Mutating a nanobody against a Dyadobacter ferric uptake regulator family protein

Target, a ferric uptake regulator family protein from Dyadobacter (possibly a single domain): MSIEEQILLYFDENNLRRSSKKILVAKYLTAYQTEVAAETLWIMIRQKRMNISIASVYQALKWLVDLGYATKILKGRKTLYQIKETTPLSN

Starting nanobody: QVQLVESGGGLVQAGGSLRLSCAASGFTSSRRVTWWYRQAPGKEREWVAAILTTDGSTWYADSVKGRFTISRDNAKNTVYLQMNSLKPEDTAVYYCNVAEFYDDRSVKEYWGQGTQVTVSA

Computed backbone of the complex, before any changes:
């Protein structure tokens, strides 16, 4: 199950309205595949969605970290984020 | 009071060059992101380039990579877009957009009024 699918399931299972901003941030973070600063992610997302705020990006990143979908990484004074690779499938 | 003044647009033949400026005043923070966007007649506004003023990191749309260069002069509070090897497809109104950070999660955004760039065949 992809991270996008897990997030959609999370909204459904908790009877929450789906947040297009949180889904979009998760999608871009997943596509980046390495650690990335919130500002960089915000700048990239604005290529597609000019109206997304930096506050929404930080809020989505905090949400992803709090739920365990992403990791917050400190490198010197920089804060970076990376999607967690979850591999629930085993044979 | 924040003001953005765009300049440098004009008419140029294909293969030519122009340098756009986005001069800013009235900001209270040095931490800003500047974008250049453009909008051709009948098309949606599209992203062209971005610069983060604190470390000078830059990003470009694929359609302009290698031809356009975004740069900054922090002493003059001005961001430039050097446009080389211009094509008729680059014809558009070019807008600067600035986001000024007040803290990690708070920005205020400003748009310029736009400057026309016309590239003749």
């Amino acid at each position: 199950m992809s991270i996008e699918e897990q997030i959609l399931l999370y909204f459904d299972e908790n009877n929450l309205r789906r947040s297009s901003k949180k889904i979009l941030v998760a999608k871009y973070l997943t596509a980046y595949q390495t650690e990335v600063a919130a500002e960089t992610l915000w700048i990239m997302i604005r290529q597609k969605r000019m109206n997304i705020s930096i506050a929404s990006v930080y809020q989505a990143l905090k949400w992803l970290v709090d739920l365990g979908y992403a990791t917050k990484i400190l490198k010197g004074r920089k804060t970076l984020y990376q999607i967690k690779e979850t591999t629930p499938l085993s044979n | 009071q924040v003001q953005l003044v765009e300049s440098g647009g004009g008419l140029v033949q294909a293969g030519g060059s122009l340098r756009l400026s986005c001069a800013a005043s009235g900001f209270t923070s040095s931490r800003r992101v500047t974008w250049w966007y453009r909008q051709a007649p009948g098309k949606e506004r599209e992203w062209v380039a971005a610069i983060l003023t604190t470390d000078g990191s830059t990003w470009y749309a694929d359609s302009v990579k290698g031809r356009f260069t975004i740069s900054r002069d922090n002493a003059k509070n001005t961001v430039y877009l050097q446009m080389n090897s211009l094509k008729p497809e680059d014809t558009a109104v070019y807008y600067c957009n600035v986001a000024e950070f007040y803290d990690d999660r708070s920005v205020k955004e400003y748009w310029g009024q736009g400057t026309q760039v016309t590239v003749s065949a």

The site was mostly helical, spanning target residues E39 to Q47 and I54 to Q59, with M50 in a loop between them. The nanobody, numbered sequentially along its chain, covered target W42, I43 and R46 with W35 and formed salt bridges from R31 to target E39 and from E109 to target R46. Its CDR3 loop reached target I54 and Y58, while its framework rested on target Q47 and M50.

All structures and effects here were predicted by computer and judged at the interface; none was measured. Each mutant was compared with its parent, the best design up to that point. Residues belong to the nanobody unless marked as the target's.

1. W35S/L52F/R105P was predicted to be neutral. Serine gave up the tryptophan's broad contact with target W42, I43 and R46, only grazing I43. F52 reached target E39 and T40, perhaps offsetting that loss, and P105 kept the contact with target Y58. The starting design remained the parent.

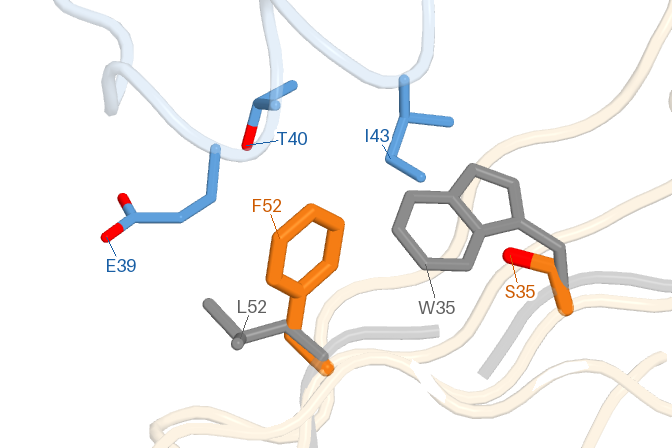
W35S/L52F near target E39, T40 and I43, with the old binder overlaid on the new pose; old side chains are gray, new ones orange and target residues blue. Dashes in these pictures mark polar contacts in a single prediction; the text counts only contacts that most of the models share.

2. R105G/V107M was predicted to destabilize the complex severely. R105 had rested on target Y58, and V107 on target I54. Glycine removes a side chain and loosens a loop, while methionine needs more length than valine. Either could have unsettled CDR3, but the mutant had no reliable pose to inspect.

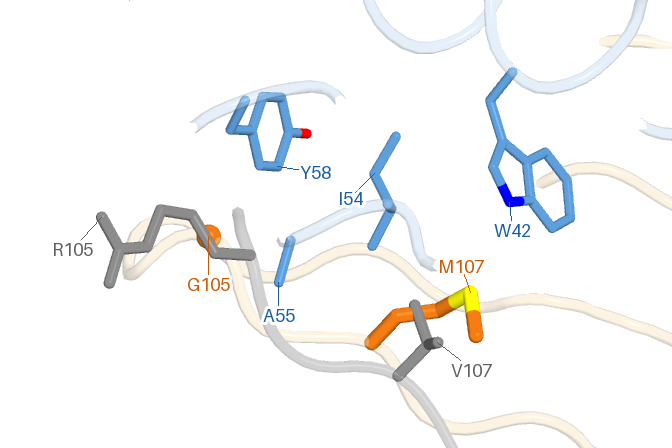
R105G/V107M with target W42, I54, A55 and Y58.

3. D104L/E109M was predicted to be deleterious. D104 had only brushed target I54 and Y58, whereas E109 had paired with target R46. Methionine cannot make that salt bridge, a plausible cause, although the binding mode was uncertain and the two mutations were not separated.

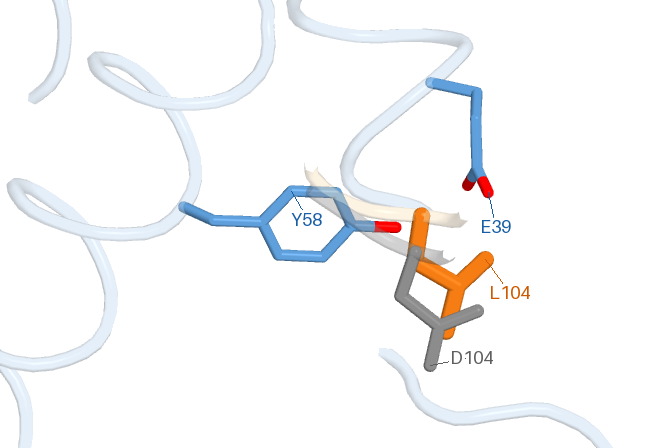
D104L with target E39 and Y58.

4. For W35I/N97D, the predicted effect was destabilizing. Both original residues had contacted target R46, W35 by packing and N97 through a hydrogen bond. An aspartate might seem a natural partner for arginine, but no dependable pose emerged to show such a pairing.

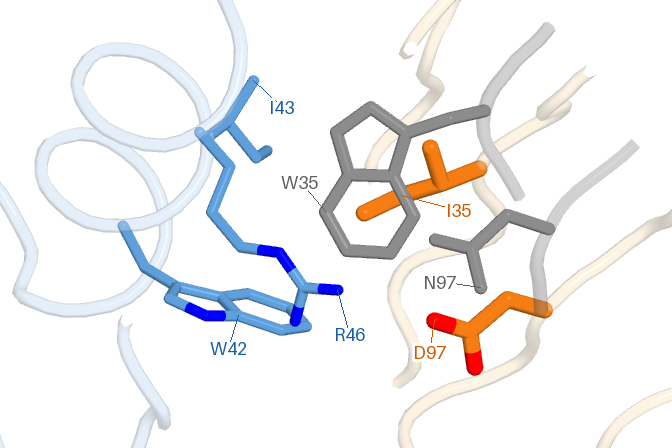
W35I/N97D with target W42, I43 and R46.

5. F101Y/V107A/K108R was predicted to stabilize the complex and became the parent. Tyrosine kept the ring contacts with target W42 and I54 and added target E39, a polar neighbor that may suit its hydroxyl. A107 touched target I54 only lightly, and position 108 stayed out of contact. Elsewhere, Y37 gained a hydrogen bond to the backbone of target R46, and L52 met target I43. No single mutation could be credited.

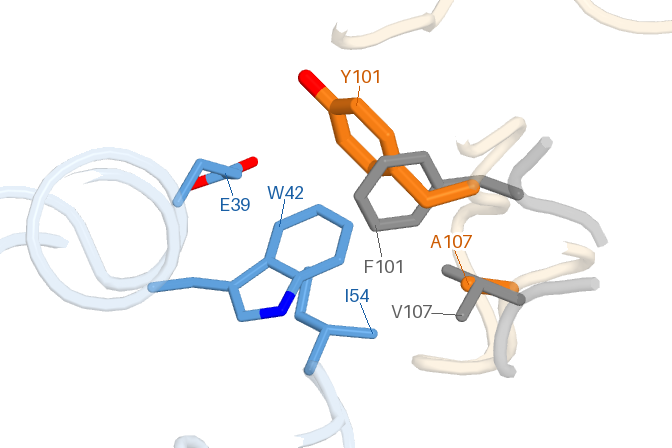
F101Y/V107A with target E39, W42 and I54.

6. T54S/R105P came out as deleterious in the prediction. Position 54 made no steady contact either way. Proline stayed on target Y58 and removed a positive charge near target K72, which should have been welcome. However, L52 lost target I43, and the Y37 hydrogen bond shifted off the backbone of target R46 to its side chain, so the cost may have been indirect.

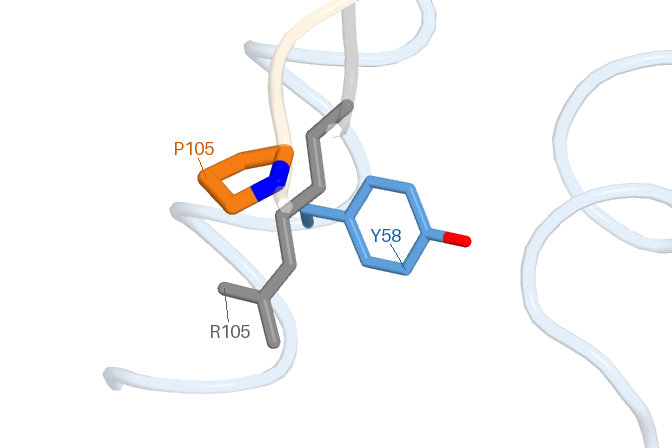
R105P with target Y58.

7. S30D/L52F/R105P was predicted to be strongly deleterious. In the parent, S30 had no steady contact, L52 lay against target I43 and R105 against target Y58. The mutant could not be placed with confidence, leaving the cause unclear.

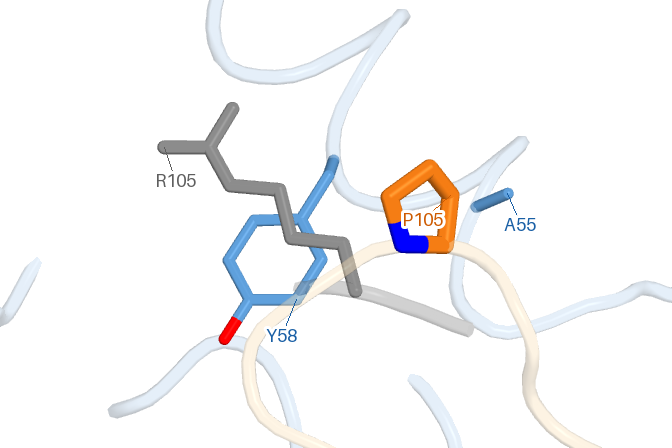
R105P with target A55 and Y58, the mutant overlaid on the parent's pose.

8. W35S/L52F/T54S/R105P was predicted to be beneficial, and all four mutations were carried forward. The nanobody shifted on the target. F52 covered target E39 and I43, P105 spanned target Y58 and Q59, W47 gained target I43, and Y37 packed against target R46, hydrogen bonding to it away from the backbone. In exchange, the broad W35 contacts disappeared, N97 lost its bond to target R46, and Y101 left target W42. Since mutants 6 and 7 had retained W35, shrinking it may have allowed a pose that suited F52 and P105. Yet three of these mutations had been neutral together in mutant 1, so context evidently mattered.

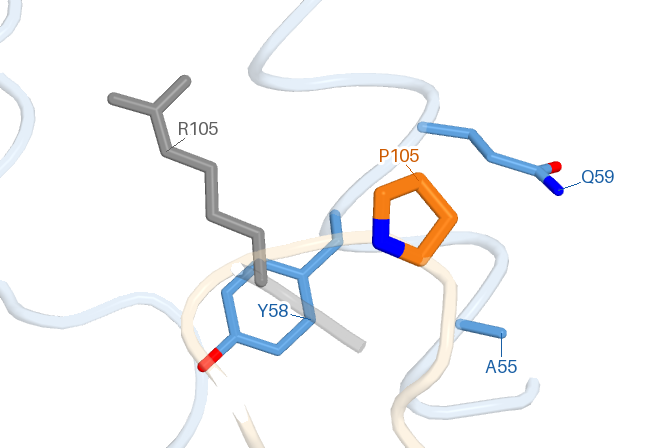
R105P with target A55, Y58 and Q59, the old binder overlaid on the new pose.

9. A large predicted loss of stability followed S35G/Y101I/D103I. S35 had contributed little contact, and D103 had sat close to the like charge of target E39. Y101, however, had stretched across target E39, I54 and Y58, a span that isoleucine would struggle to cover. With no trustworthy pose, that explanation remained tentative.

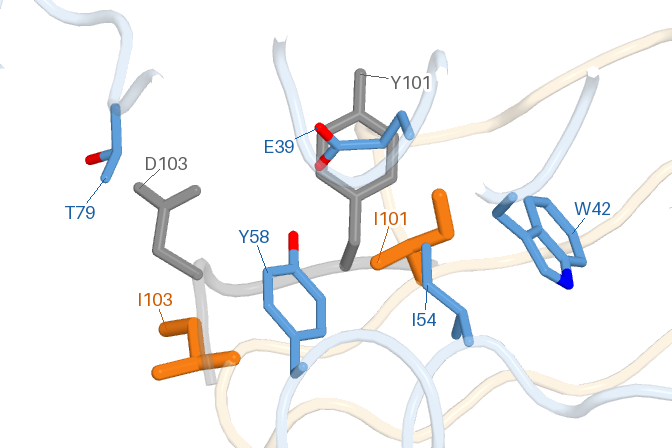
Y101I/D103I with target E39, W42, I54, Y58 and T79.

10. F52V/A99T/Y101F/D103N was predicted to destabilize the complex greatly, and its pose was uncertain. Valine removed the ring lying on target E39 and I43, while threonine added a polar branch where A99 had met target W42 and I54. Those changes could have outweighed any relief from neutralizing D103. The effect of losing the Y101 hydroxyl could not be separated out.

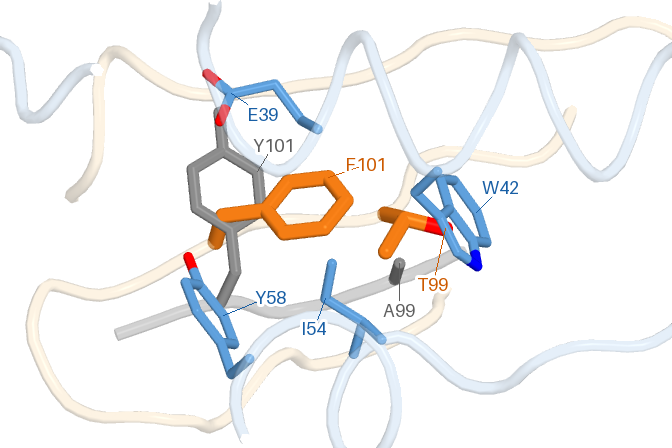
Y101F/A99T with target E39, W42, I54 and Y58.

11. S35N/F52I/D104Y/P105N was predicted to be highly deleterious. N35 reached target W42, and I52 retained target E39 and I43. Y104 packed on target Y58, K62 and Y81 and hydrogen bonded to the last, while N105 traded proline's packing for a hydrogen bond to target Q59. Y101 also gained a bond to target E39, but W111 lost target M50. So many gains did little to explain the result, and showed that more contacts need not mean a better design.

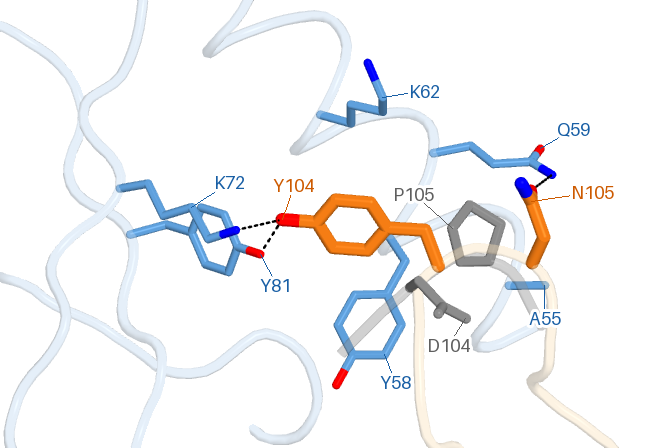
D104Y/P105N with target Y58, Q59, K62 and Y81.

12. The prediction for R31N/Y101S/D104P was sharply destabilizing. N31 and S101 both hydrogen bonded to target E39, and S101 and P104 touched target Y58. But position 101 no longer reached target I54, and P105 lost target Q59. The new polar bonds, which must compete with water, were probably poor compensation for that packing.

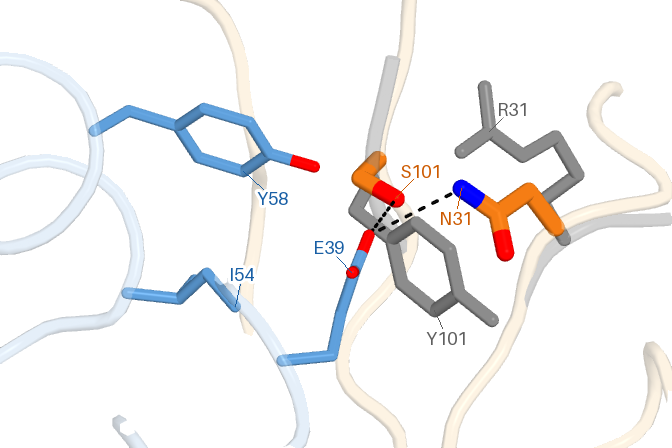
Y101S/R31N with target E39, I54 and Y58.

13. V33L/D103E was predicted to be strongly deleterious. Each mutation added just one carbon. Leucine may have crowded target W42 and I43, where valine had fitted, and glutamate may have brought its charge closer to target E39. No reliable pose was available to check either idea.

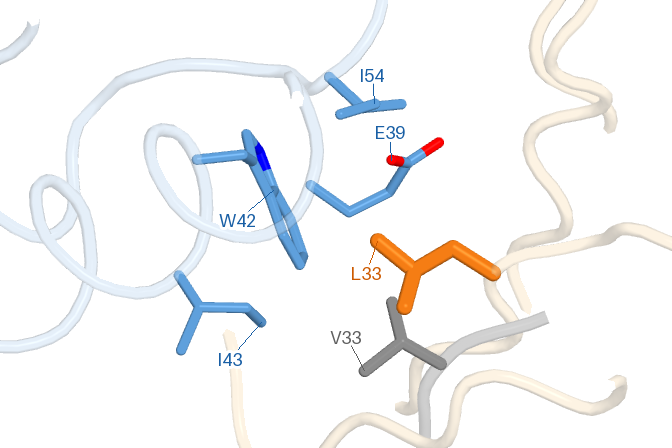
V33L with target E39, W42, I43 and I54.

14. V33M/Y101L/D103Y/P105N was predicted to weaken the complex considerably. M33 added target E39 to the valine's contacts, and R31 regained its salt bridge there. CDR3, though, lost much of its hold: L101 kept only target I54, N105 kept only target Y58, Y103 made no steady contact, A99 left target I54 and A107 left both. Gains around the acidic residue apparently could not replace this packing.

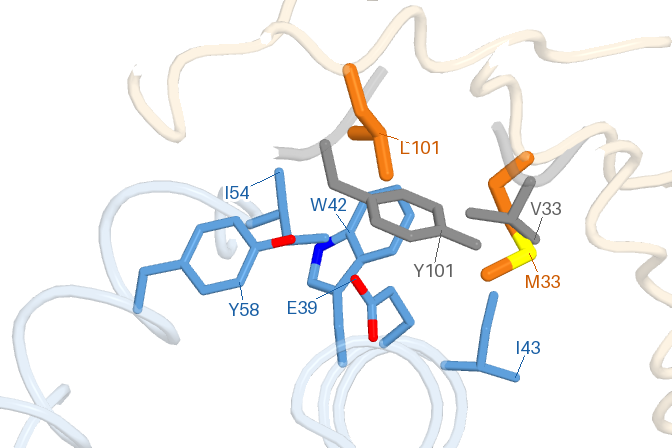
Y101L/V33M with target E39, W42, I43, I54 and Y58.

15. With W59Y/D104W, the predicted effect was severely deleterious. W59 had covered target T40, I43 and M44, a largely nonpolar patch that may need more than tyrosine's single ring. Tryptophan also put considerable bulk where D104 had merely grazed target Y58. The pose was too uncertain to assign the blame.

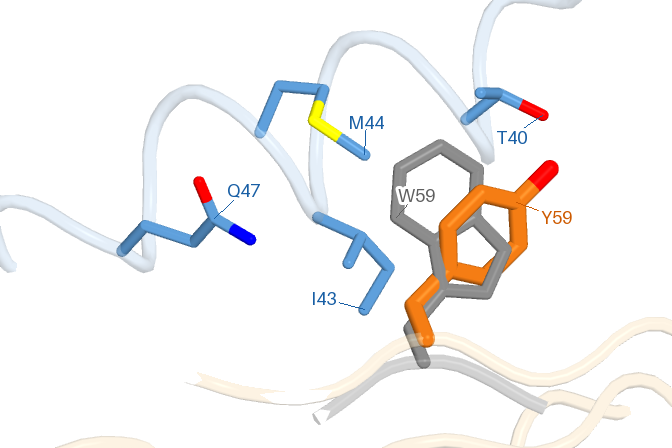
W59Y with target T40, I43, M44 and Q47.

16. S30D/Y102F was predicted to stabilize the complex, making it the new parent. Neither position touched the target steadily before or after, so their contacts did not explain the gain. An effect on loop shape or overall charge was possible. S30D had also been part of mutant 7, so it was not harmful in every setting.

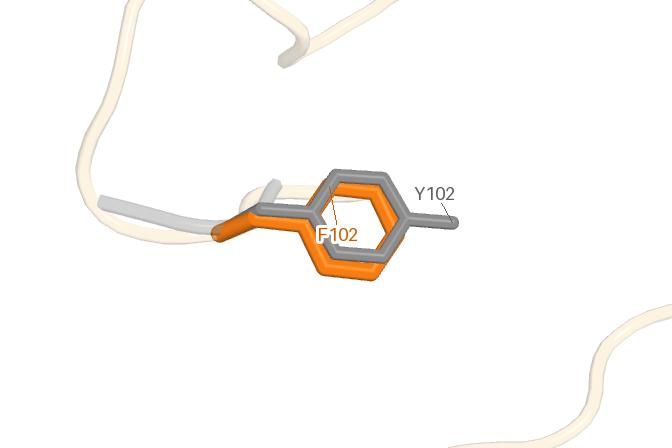
Y102F, with no target residue close enough to be drawn.

17. S35E/D103S/P105F was predicted to be very destabilizing and gave no clear binding mode. In this parent, D103 packed against target T79 and hydrogen bonded to it, so it had a role despite lying near target E39. Glutamate at 35 placed a charge beside nonpolar target I43, and phenylalanine replaced the rigid proline on target Y58 and Q59. Any of the three could have contributed.

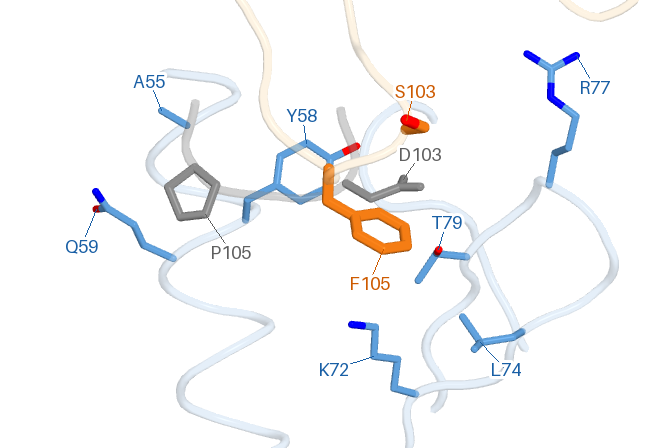
P105F/D103S with target Y58, Q59, R77 and T79, the mutant overlaid on the parent's pose.

18. V33T/A50M/W59T was predicted to be strongly deleterious. T33 exchanged target W42 and I43 for E39, and T59 lost all of the tryptophan's steady contacts. M50 kept target I43 and added E39, while F52 left I43 for target A37 and K78. S57 gained a hydrogen bond to target K78, but A99 and Y101 both lost target I54. The nanobody seemed to have traded its hydrophobic core for peripheral contacts.

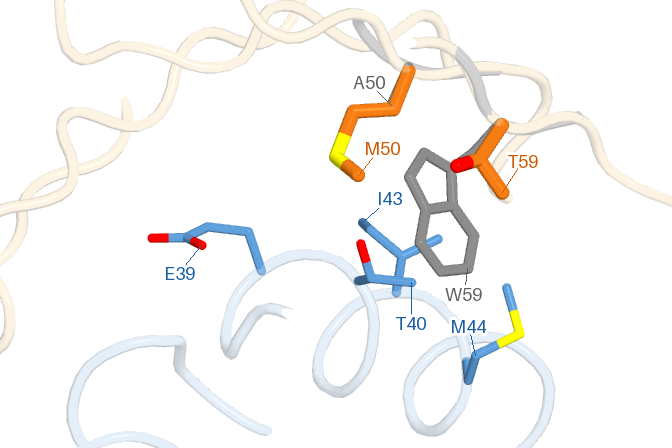
W59T/A50M with target E39, T40, I43 and M44, the old binder overlaid on the new pose.

The best design was mutant 16, which combined S30D/W35S/L52F/T54S/F101Y/Y102F/R105P/V107A/K108R. It was predicted to be far better than the starting nanobody, with moderate confidence in its interface.

Final nanobody: QVQLVESGGGLVQAGGSLRLSCAASGFTSDRRVTSWYRQAPGKEREWVAAIFTSDGSTWYADSVKGRFTISRDNAKNTVYLQMNSLKPEDTAVYYCNVAEYFDDPSAREYWGQGTQVTVSA

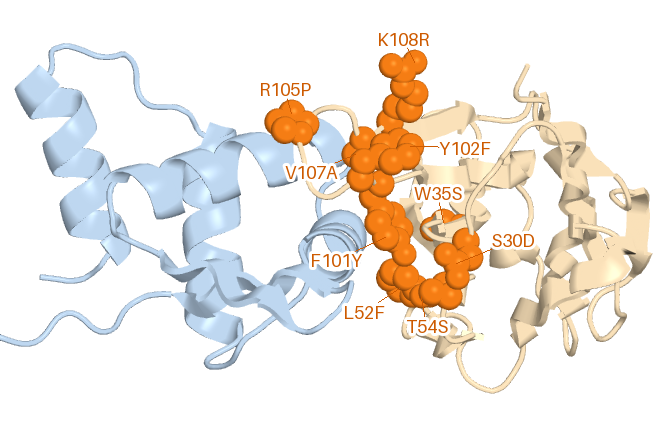
The final complex, with the target pale blue, the nanobody pale orange and side chains that differ from the start as orange spheres.

The predictions favored nonpolar cover over two patches, although mutations always came in groups, so individual preferences remain inferences. Around target T40, W42, I43 and M44, they favored compact V33 and A50 alongside aromatic W47, F52 and W59, with a small serine at 35 in the final pose. Around target I54, Y58 and Q59, they favored a ring at 101, alanines at 99 and 107, and, in that same pose, proline at 105.

The framework covered target M50 with Y37, R45 and W111. Polar contacts were few: E109 and Y37 held target R46, and D103 bonded to target T79. Every mutant that replaced D103 fared much worse, despite the like charge nearby.

The changes to avoid, by these predictions, were shrinking W59 or F52, removing the ring at 101, replacing V33, adding bulk at 104 and losing the charge at 109. Above all, new contacts with target E39 or the rim of the site did not pay when they came with a loss of packing on target I43 or I54.